# Mutating a nanobody against an HTH deoR-type domain-containing protein

The surface this nanobody covers on its target, an HTH deoR-type domain-containing protein, is mostly loop, bordered by helix and strand. It mixes charged, polar and hydrophobic side chains.

Target sequence: MGVLKIESDSLKHLTSLIEKLVSQKDERRIGRAEFAHLLNIEPETLDRKIRDGLITRPFKDGRKSYWFSSYVQTIVKDTTNSANIATE

Starting nanobody: QVQLVESGGGVVQAGGSLRLSCAASGSTSYINTMAWYRQAPGNVRRLVAAILTRNGIPNYEDSVRGRFTISRDNAENTVSLQMNSLKPEDTAIYYCNVAINYRGSDYSEESWGQGTQVTVSS

In silico complex, binder last:
């Protein structure tokens, strides 16, 4: 029992480390509310940006919508660059 | 109404390449996003890649990033998917999709192509 618990805990730990490493190499999934927050806008404004072709439609996991973190970073950088250009 | 015609599918060995093409015709002025989806046997249709018509920024599903490239030819209203380093897991029917948003509308429309088969053999 103790040996099985130790091996199970070790497998959970290793699984967690592998998931962390995969997450660091692979994309983090960013939902609607978090994406809007990163853009400093309301989620309804994010919806409008999708309709207007400023942001692509999300990927789906069942009912859950998400974007990958590299895409989100690209959009955040594009918005910041456009604002900087406009202030010139 | 927008009509979509896909081409470029086929059978290829693993590690090979294919280029899919999708031509849009009809009322194309309000297309704001062009995309490729795929449906493997027994699965739901899933987004593979999308590109914004405004600025050409692409978005890729994780499993194809670095291998597939979506691009758009503005003059011809054509979206392409260059698929490199193909794997058997990429075997699916690939569908072209466009999103249409008429100015001032809270409503988006979609149009779909007929689909083109991609088969990657080991």
């Amino acid at each position: 029992m103790g040996v099985l618990k130790i091996e199970s805990d070790s497998l959970k730990h290793l699984t967690s480390l592998i998931e962390k490493l995969v997450s660091q190499k692979d994309e983090r999934r960013i939902g609607r509310a978090e994406f809007a927050h990163l853009l400093n806008i309301e989620p309804e404004t994010l919806d409008r940006k999708i309709r207007d072709g400023l942001i692509t439609r999300p990927f789906k996991d069942g009912r859950k919508s998400y974007w990958f973190s590299s895409y989100v970073q690209t959009i955040v950088k594009d918005t910041t660059n456009s604002a900087n250009i406009a202030t010139e | 109404q927008v009509q979509l015609v896909e081409s470029g599918g086929g059978v290829v060995q693993a590690g090979g390449s294919l280029r899919l093409s999708c031509a849009a015709s009809g009322s194309t002025s309000y297309i704001n996003t062009m995309a490729w989806y795929r449906q493997a046997p027994g699965n739901v249709r899933r987004l593979v890649a999308a590109i914004l018509t405004r600025n050409g920024i692409p978005n890729y599903e994780d499993s194809v990033r670095g291998r597939f490239t979506i691009s758009r030819d503005n003059a011809e209203n054509t979206v392409s998917l260059q698929m490199n380093s193909l794997k058997p897991e990429d075997t699916a029917i690939y569908y072209c999709n466009v999103a249409i948003n008429y100015r001032g509308s809270d409503y988006s429309e979609e149009s779909w192509g007929q689909g083109t088969q991609v088969t990657v053999s080991s």

All structures and binding effects here come from computation, not experiment. Numbering is sequential along each chain, not by an antibody scheme. Each candidate mutates the running best, initially the starting nanobody, and is compared with it. Mutations are dropped unless said to be kept.

## Asparagine 97 to lysine, serine 108 to glycine, glutamate 110 to valine

In the binder's CDR3, Glu110 forms a salt bridge with target Arg57, while Asn97 grazes that arginine and Ser108 grazes target Arg51. What does replacing all three do?

The predicted loss is large, and no reliable pose emerges. Removing an acid and adding a base beside Arg57 is plausibly unfavorable, though no single mutation can be blamed.

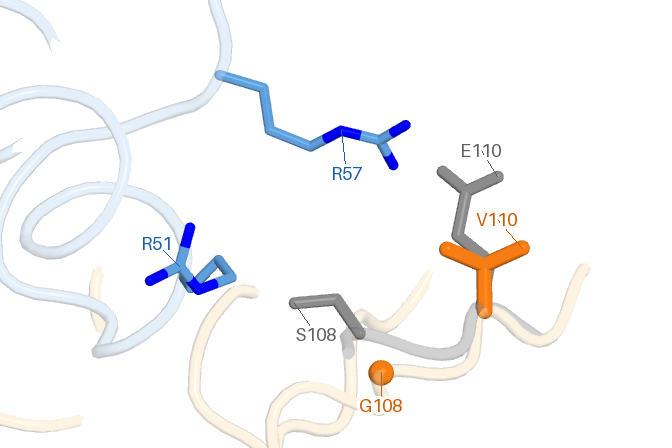
Glutamate 110 to valine and serine 108 to glycine, overlaid on the earlier pose, with old side chains gray, new ones orange and target Arg51 and Arg57 blue. Dashes in these pictures mark polar contacts in a single prediction; a bond that most other predictions lack is treated as absent in the text.

## Asparagine 59 to phenylalanine

CDR2's Asn59 hydrogen-bonds to target Thr56 and lies against target Phe59 and Tyr71. Does an aromatic ring suit these neighbors?

This candidate is predicted to bind far worse and has no dependable placement. Phenylalanine cannot supply the hydrogen bond and may be too large.

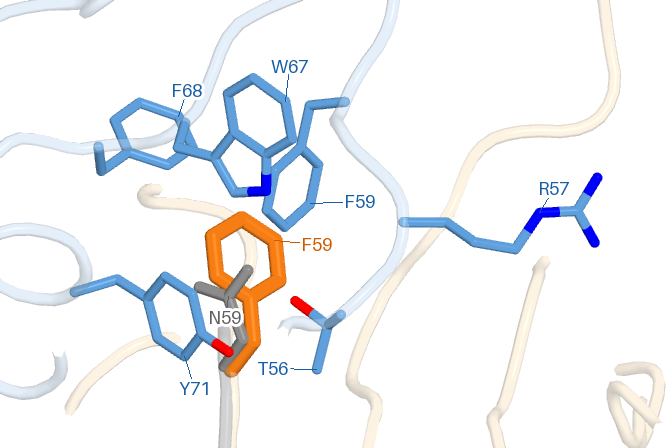
Asparagine 59 to phenylalanine, overlaid on the earlier pose near target Thr56, Phe59 and Tyr71.

## Asparagine 32 to threonine, proline 58 to threonine, asparagine 101 to histidine

CDR1's Asn32 hydrogen-bonds to the backbone of target Arg51 and contacts target Asp52 and Gly53. Binder Pro58 brushes target Tyr71, and binder Asn101 rests on Arg51. How does this combination fare?

It is expected to be a much weaker binder. Its pose is too uncertain for contacts to explain why.

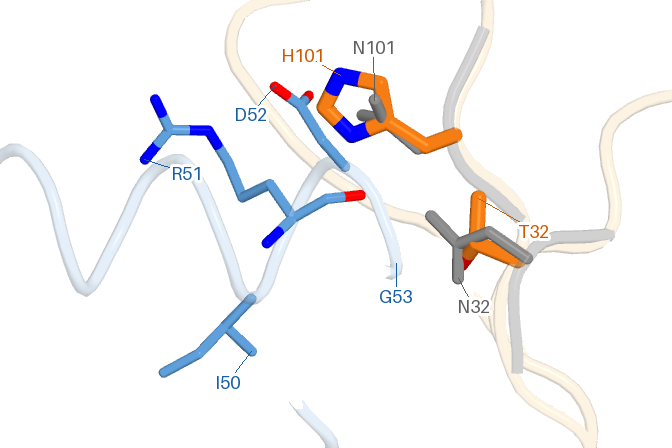
Asparagine 32 to threonine and asparagine 101 to histidine, overlaid on the earlier pose near target Arg51, Asp52 and Gly53.

## Asparagine 55 to aspartate

Asn55, in CDR2, makes only slight contact with target Asp78. Does adding a charge here matter?

The mutation is expected to reduce affinity, and the pose becomes uncertain. Repulsion between the two aspartates is a likely cause.

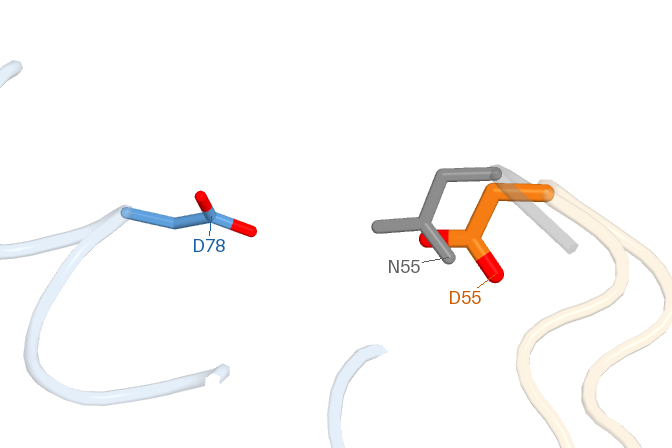
Asparagine 55 to aspartate, beside target Asp78.

## Asparagine 32 to threonine

What happens when binder Asn32, with its hydrogen bond to the backbone of target Arg51, is mutated alone?

Predicted binding is about the same. Thr32 loses the bond but still contacts target Asp52 and Gly53. Binder Asn101 gains hydrogen bonds to Asp52 and the Arg51 backbone, which may compensate.

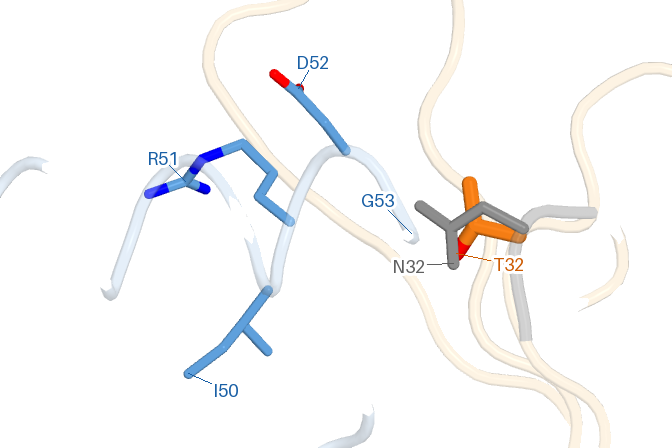
Asparagine 32 to threonine, beside target Arg51, Asp52 and Gly53.

## Threonine 33 to glutamate, proline 58 to threonine, asparagine 101 to histidine

CDR1's Thr33 just reaches target Gly53, binder Pro58 brushes target Tyr71, and binder Asn101 rests on target Arg51. What follows from changing them together?

The result is a predicted gain, and all three are kept in the new running best. Glu33 lies against target Thr56 and Arg57, making a salt bridge and a backbone hydrogen bond with the arginine. Thr58 and His101 touch what their predecessors did. Binder Ala99 gains contact with Arg57, while binder Asn32 and Ile57 lose some packing. Glu33 is the likeliest contributor, though this candidate does not isolate it.

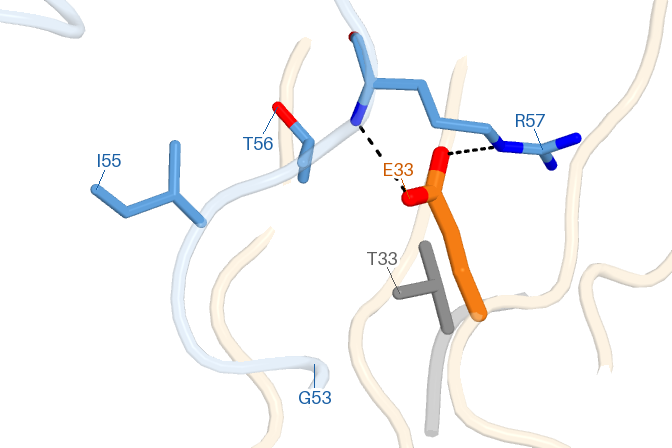
Threonine 33 to glutamate, beside target Thr56 and Arg57.

## Asparagine 59 to tryptophan

Binder Asn59 still bonds to target Thr56, beside target Phe59 and Tyr71. How does a ring that can donate a hydrogen bond fare?

Tryptophan is predicted to bind much worse, with no settled pose. Like phenylalanine, it is probably too bulky here.

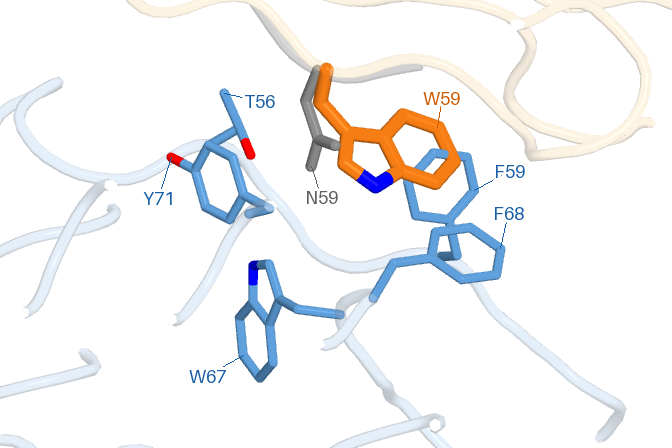
Asparagine 59 to tryptophan, overlaid on the earlier pose near target Thr56, Phe59 and Tyr71.

## Leucine 52 to methionine, asparagine 97 to tryptophan, aspartate 106 to asparagine

CDR2's Leu52 lies along the target loop from Gly53 to Thr56. In CDR3, Asn97 now hydrogen-bonds to target Arg57, and Asp106 grazes target Arg51. What is the joint effect?

Affinity is expected to fall sharply, and the placement is unreliable. Disturbed loop packing or crowding at Arg57 could each be responsible.

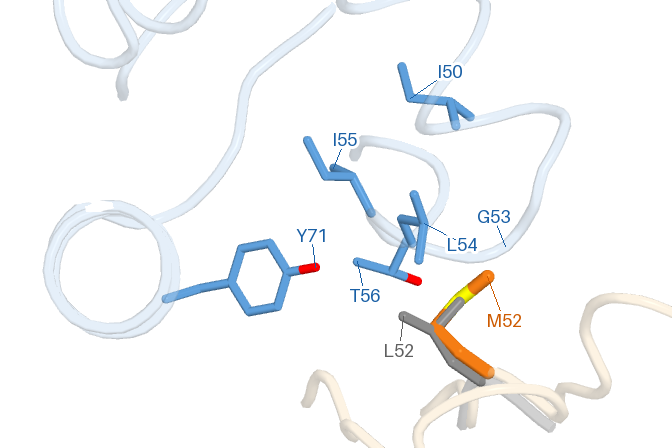
Leucine 52 to methionine, beside target Gly53, Leu54, Ile55 and Thr56.

## Serine 105 to glycine

CDR3's Ser105 has no lasting contact with the target. Does removing its side chain register?

Predicted affinity is essentially unchanged. Gly105 makes no steady contact either, which probably explains the tolerance, although binder Ile57 regains contact with target Ile75.

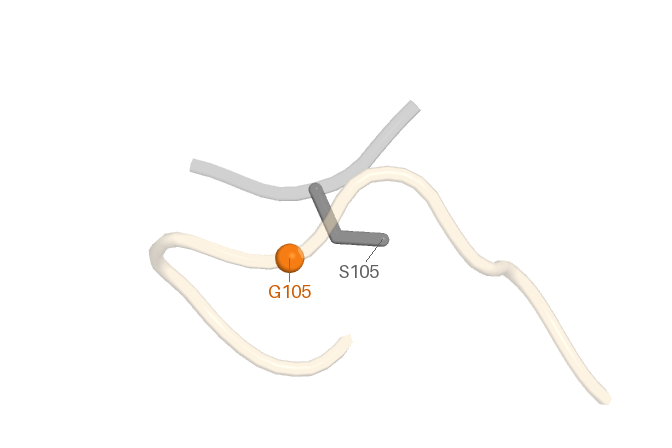
Serine 105 to glycine, with no target residue near enough to draw.

## Asparagine 32 to proline

Binder Asn32 bonds to the backbone of target Arg51 and lies against target Gly53. What does a rigid residue do here?

Proline brings a large predicted loss and only skims target Arg51, Asp52 and Gly53. Threonine gave up the same bond harmlessly, so proline may also distort CDR1 or leave the bond unreplaced.

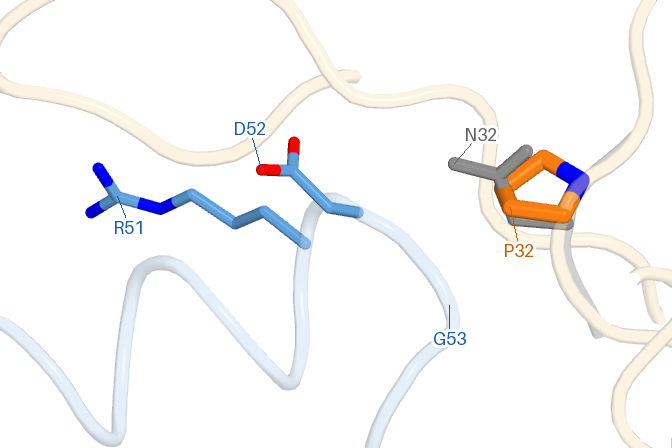
Asparagine 32 to proline, beside target Arg51, Asp52 and Gly53.

## Glutamate 33 to tryptophan, isoleucine 57 to tryptophan, serine 108 to aspartate

Binder Glu33 pairs with target Arg57, binder Ile57 lightly touches target Thr56, Tyr71 and Ile75, and binder Ser108 grazes target Arg51. How do two rings and a new acid compare?

The candidate is expected to be a far weaker binder and lacks a credible pose. Losing Glu33's salt bridge is one likely cause, and added bulk another.

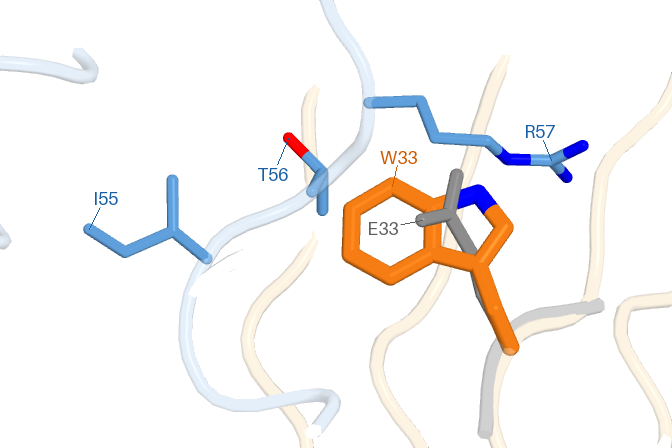
Glutamate 33 to tryptophan, overlaid on the earlier pose near target Thr56 and Arg57.

## Glutamate 33 to lysine

Binder Glu33 engages both the charge and the backbone of target Arg57. What if it becomes a similarly long but positive residue?

Binding is predicted to be far worse, with no clear pose. Lysine probably turns attraction into repulsion.

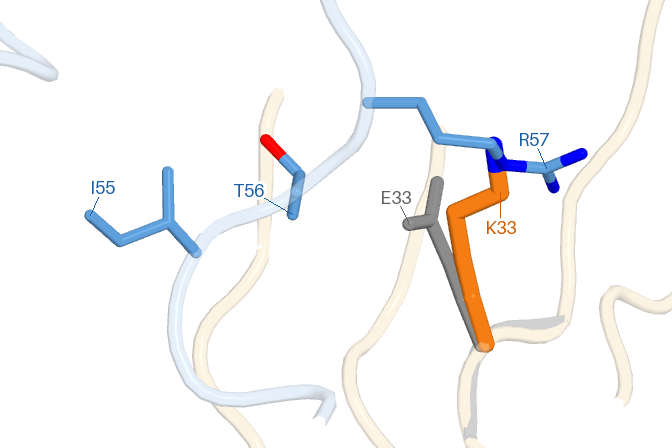
Glutamate 33 to lysine, overlaid on the earlier pose near target Thr56 and Arg57.

## Asparagine 32 to threonine, alongside Glu33, Thr58 and His101

Binder Asn32 still holds the backbone of target Arg51 and touches target Gly53. What does threonine do in this setting?

Here it is expected to enhance affinity, and it is kept in the new running best. Thr32 only skims the target, while binder His101 takes over the bond to the Arg51 backbone, perhaps with better geometry.

This design differs from the earlier candidate carrying Thr32, Thr58 and His101 only by Glu33. That candidate showed a large predicted loss, so the combination appears to depend on the glutamate.

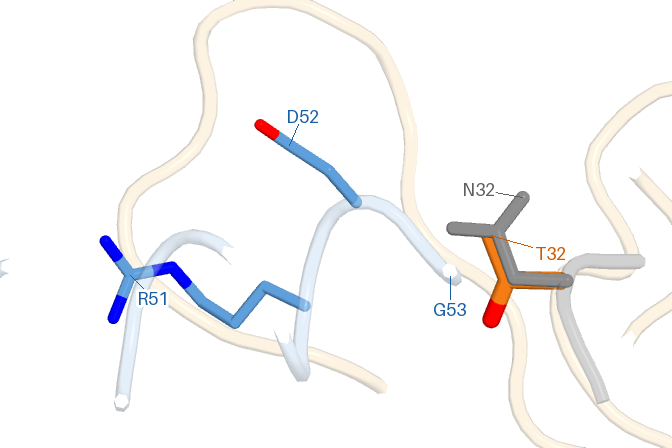
Asparagine 32 to threonine, beside target Arg51, Asp52 and Gly53.

## Arginine 54 to tryptophan, asparagine 59 to aspartate, asparagine 97 to glycine

CDR2's Arg54 leans on target Leu54, while binder Asn59 and Asn97 hydrogen-bond to target Thr56 and Arg57, respectively. What comes of replacing them?

A steep loss is predicted, and no trustworthy pose remains. Glycine removes a bonding side chain, and aspartate puts charge among aromatic rings, but their effects cannot be separated from tryptophan's.

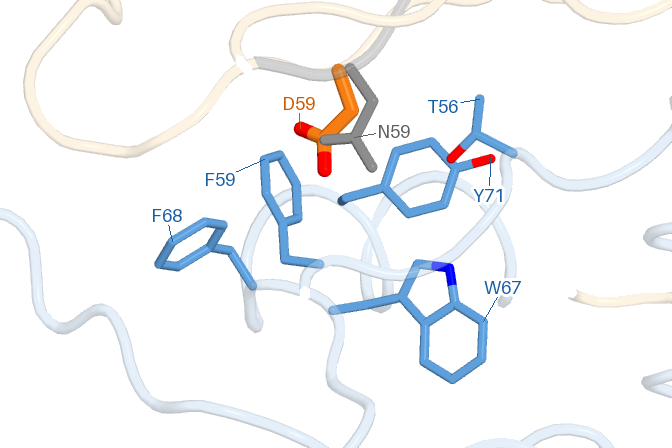
Asparagine 59 to aspartate, overlaid on the earlier pose near target Thr56, Phe59 and Tyr71.

## Alanine 99 to tryptophan, aspartate 106 to valine, serine 108 to tryptophan

In CDR3, Ala99 sits against target Arg57, and Asp106 and Ser108 graze target Arg51. How do larger hydrophobic surfaces fare?

This candidate is predicted to bind much worse. Yet Trp99 contacts target Ile50 and Arg57, and Trp108 lies against Arg51, while Val106 has no steady contact. The added packing does not explain the result, though removing an acid near Arg51 may contribute.

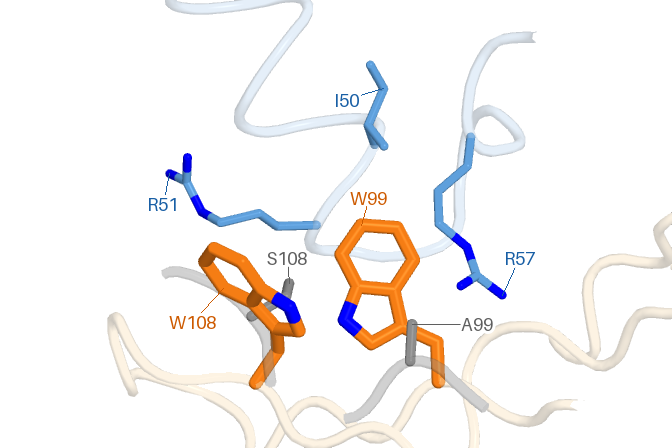
Alanine 99 to tryptophan and serine 108 to tryptophan, beside target Ile50, Arg51 and Arg57.

## Threonine 32 to serine, isoleucine 57 to histidine, aspartate 106 to glutamate

Binder Thr32 skims target Arg51 through Gly53, binder Ile57 now rests on target Ile75, and binder Asp106 grazes Arg51. Where does this set land?

It is expected to be a weaker binder. Ser32 and Glu106 touch only lightly. His57 gains a hydrogen bond to target Asp78, and binder Arg54 gains one to the backbone of target Asp52. These apparently fail to offset losing the Ile75 packing and binder His101's backbone bond.

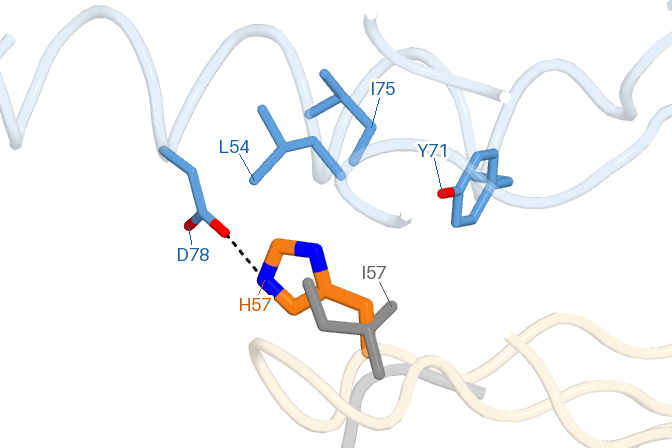
Isoleucine 57 to histidine, beside target Ile75 and Asp78.

## Arginine 54 to valine, histidine 101 to glutamate, tyrosine 107 to glutamine

Binder Arg54 leans on target Leu54, binder His101 bonds to the backbone of target Arg51, and CDR3's Tyr107 brushes that arginine. What is the net effect?

The mutations are expected to reduce affinity. Glu101 forms a salt bridge with Arg51 but loses the backbone bond and sits near target Asp52, which probably repels it. Val54 gives up the Leu54 contact, and Gln107 remains peripheral.

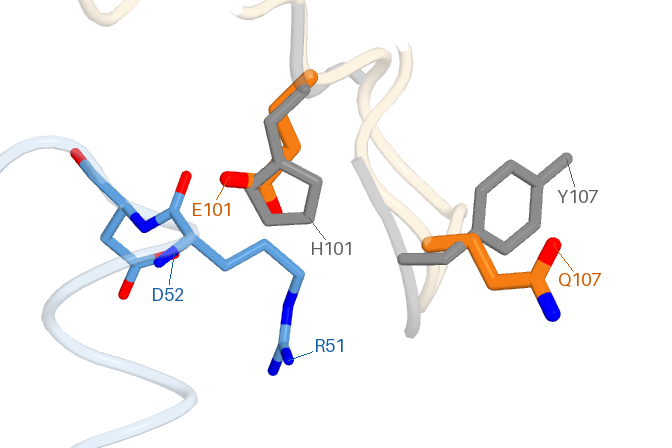
Histidine 101 to glutamate and tyrosine 107 to glutamine, beside target Arg51 and Asp52.

## Arginine 54 to glycine, threonine 58 to serine, histidine 101 to proline

Binder Arg54 contacts target Leu54, binder Thr58 brushes target Tyr71, and binder His101 holds target Arg51. What do smaller residues do?

They give a predicted loss. Ser58 still brushes Tyr71, but Gly54 has no steady contact and Pro101, unable to donate a hydrogen bond, only grazes Arg51. Either lost contact could account for it.

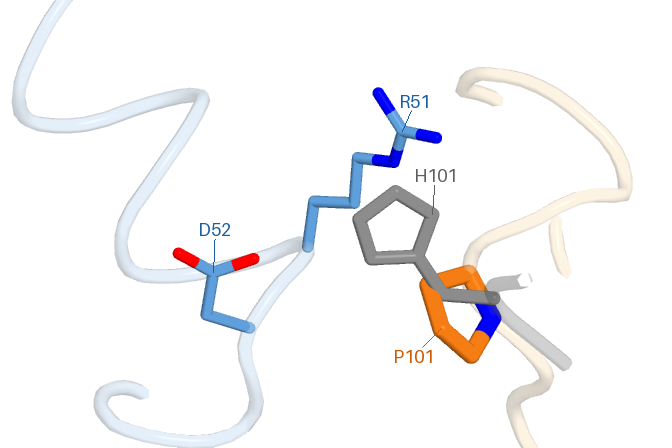
Histidine 101 to proline, beside target Arg51 and Asp52.

## What this target wants from a binder

The best design overall carries threonine 33 to glutamate, proline 58 to threonine, asparagine 101 to histidine and asparagine 32 to threonine. It is predicted to bind far better than the start, with moderate confidence in its interface.

Final nanobody: QVQLVESGGGVVQAGGSLRLSCAASGSTSYITEMAWYRQAPGNVRRLVAAILTRNGITNYEDSVRGRFTISRDNAENTVSLQMNSLKPEDTAIYYCNVAIHYRGSDYSEESWGQGTQVTVSS

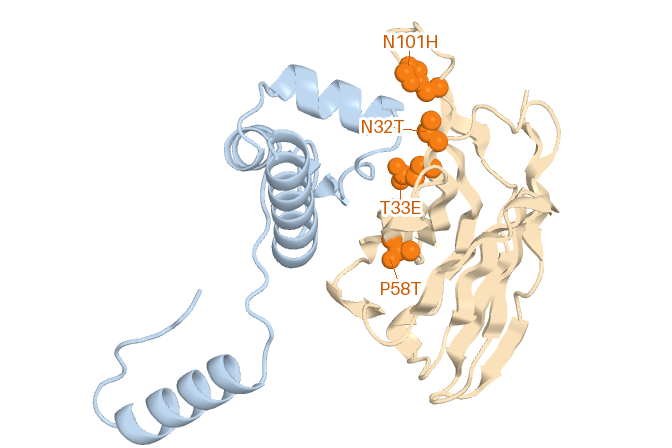
The whole final complex, with the target pale blue, the binder pale orange and side chains that differ from the start as orange spheres.

The predictions favor surrounding target Arg57 with acids at binder positions 33 and 110, a hydrogen-bonding asparagine at 97 and a small residue at 99. The evidence is strongest for Glu33. They also favor a hydrogen-bond donor at binder position 101 for the backbone of target Arg51, with threonine at 32.

Along the target's loop, the modelled interface rests on binder Leu52 for hydrophobic packing, Arg54 for reach and a compact, neutral Asn59 for bonding to target Thr56. Binder Ile57 covers target Ile75. The untested framework residues Leu47 and Glu61 meet target Phe59, and framework Arg65 pairs with target Glu27.

In the binder, the predictions argue against aromatic rings at 59, lysine at 33, proline at 32 and an acid at 55. Less certainly, since these came in combinations, they disfavor an acid at 101 and tryptophans in CDR3 beside the target's arginines.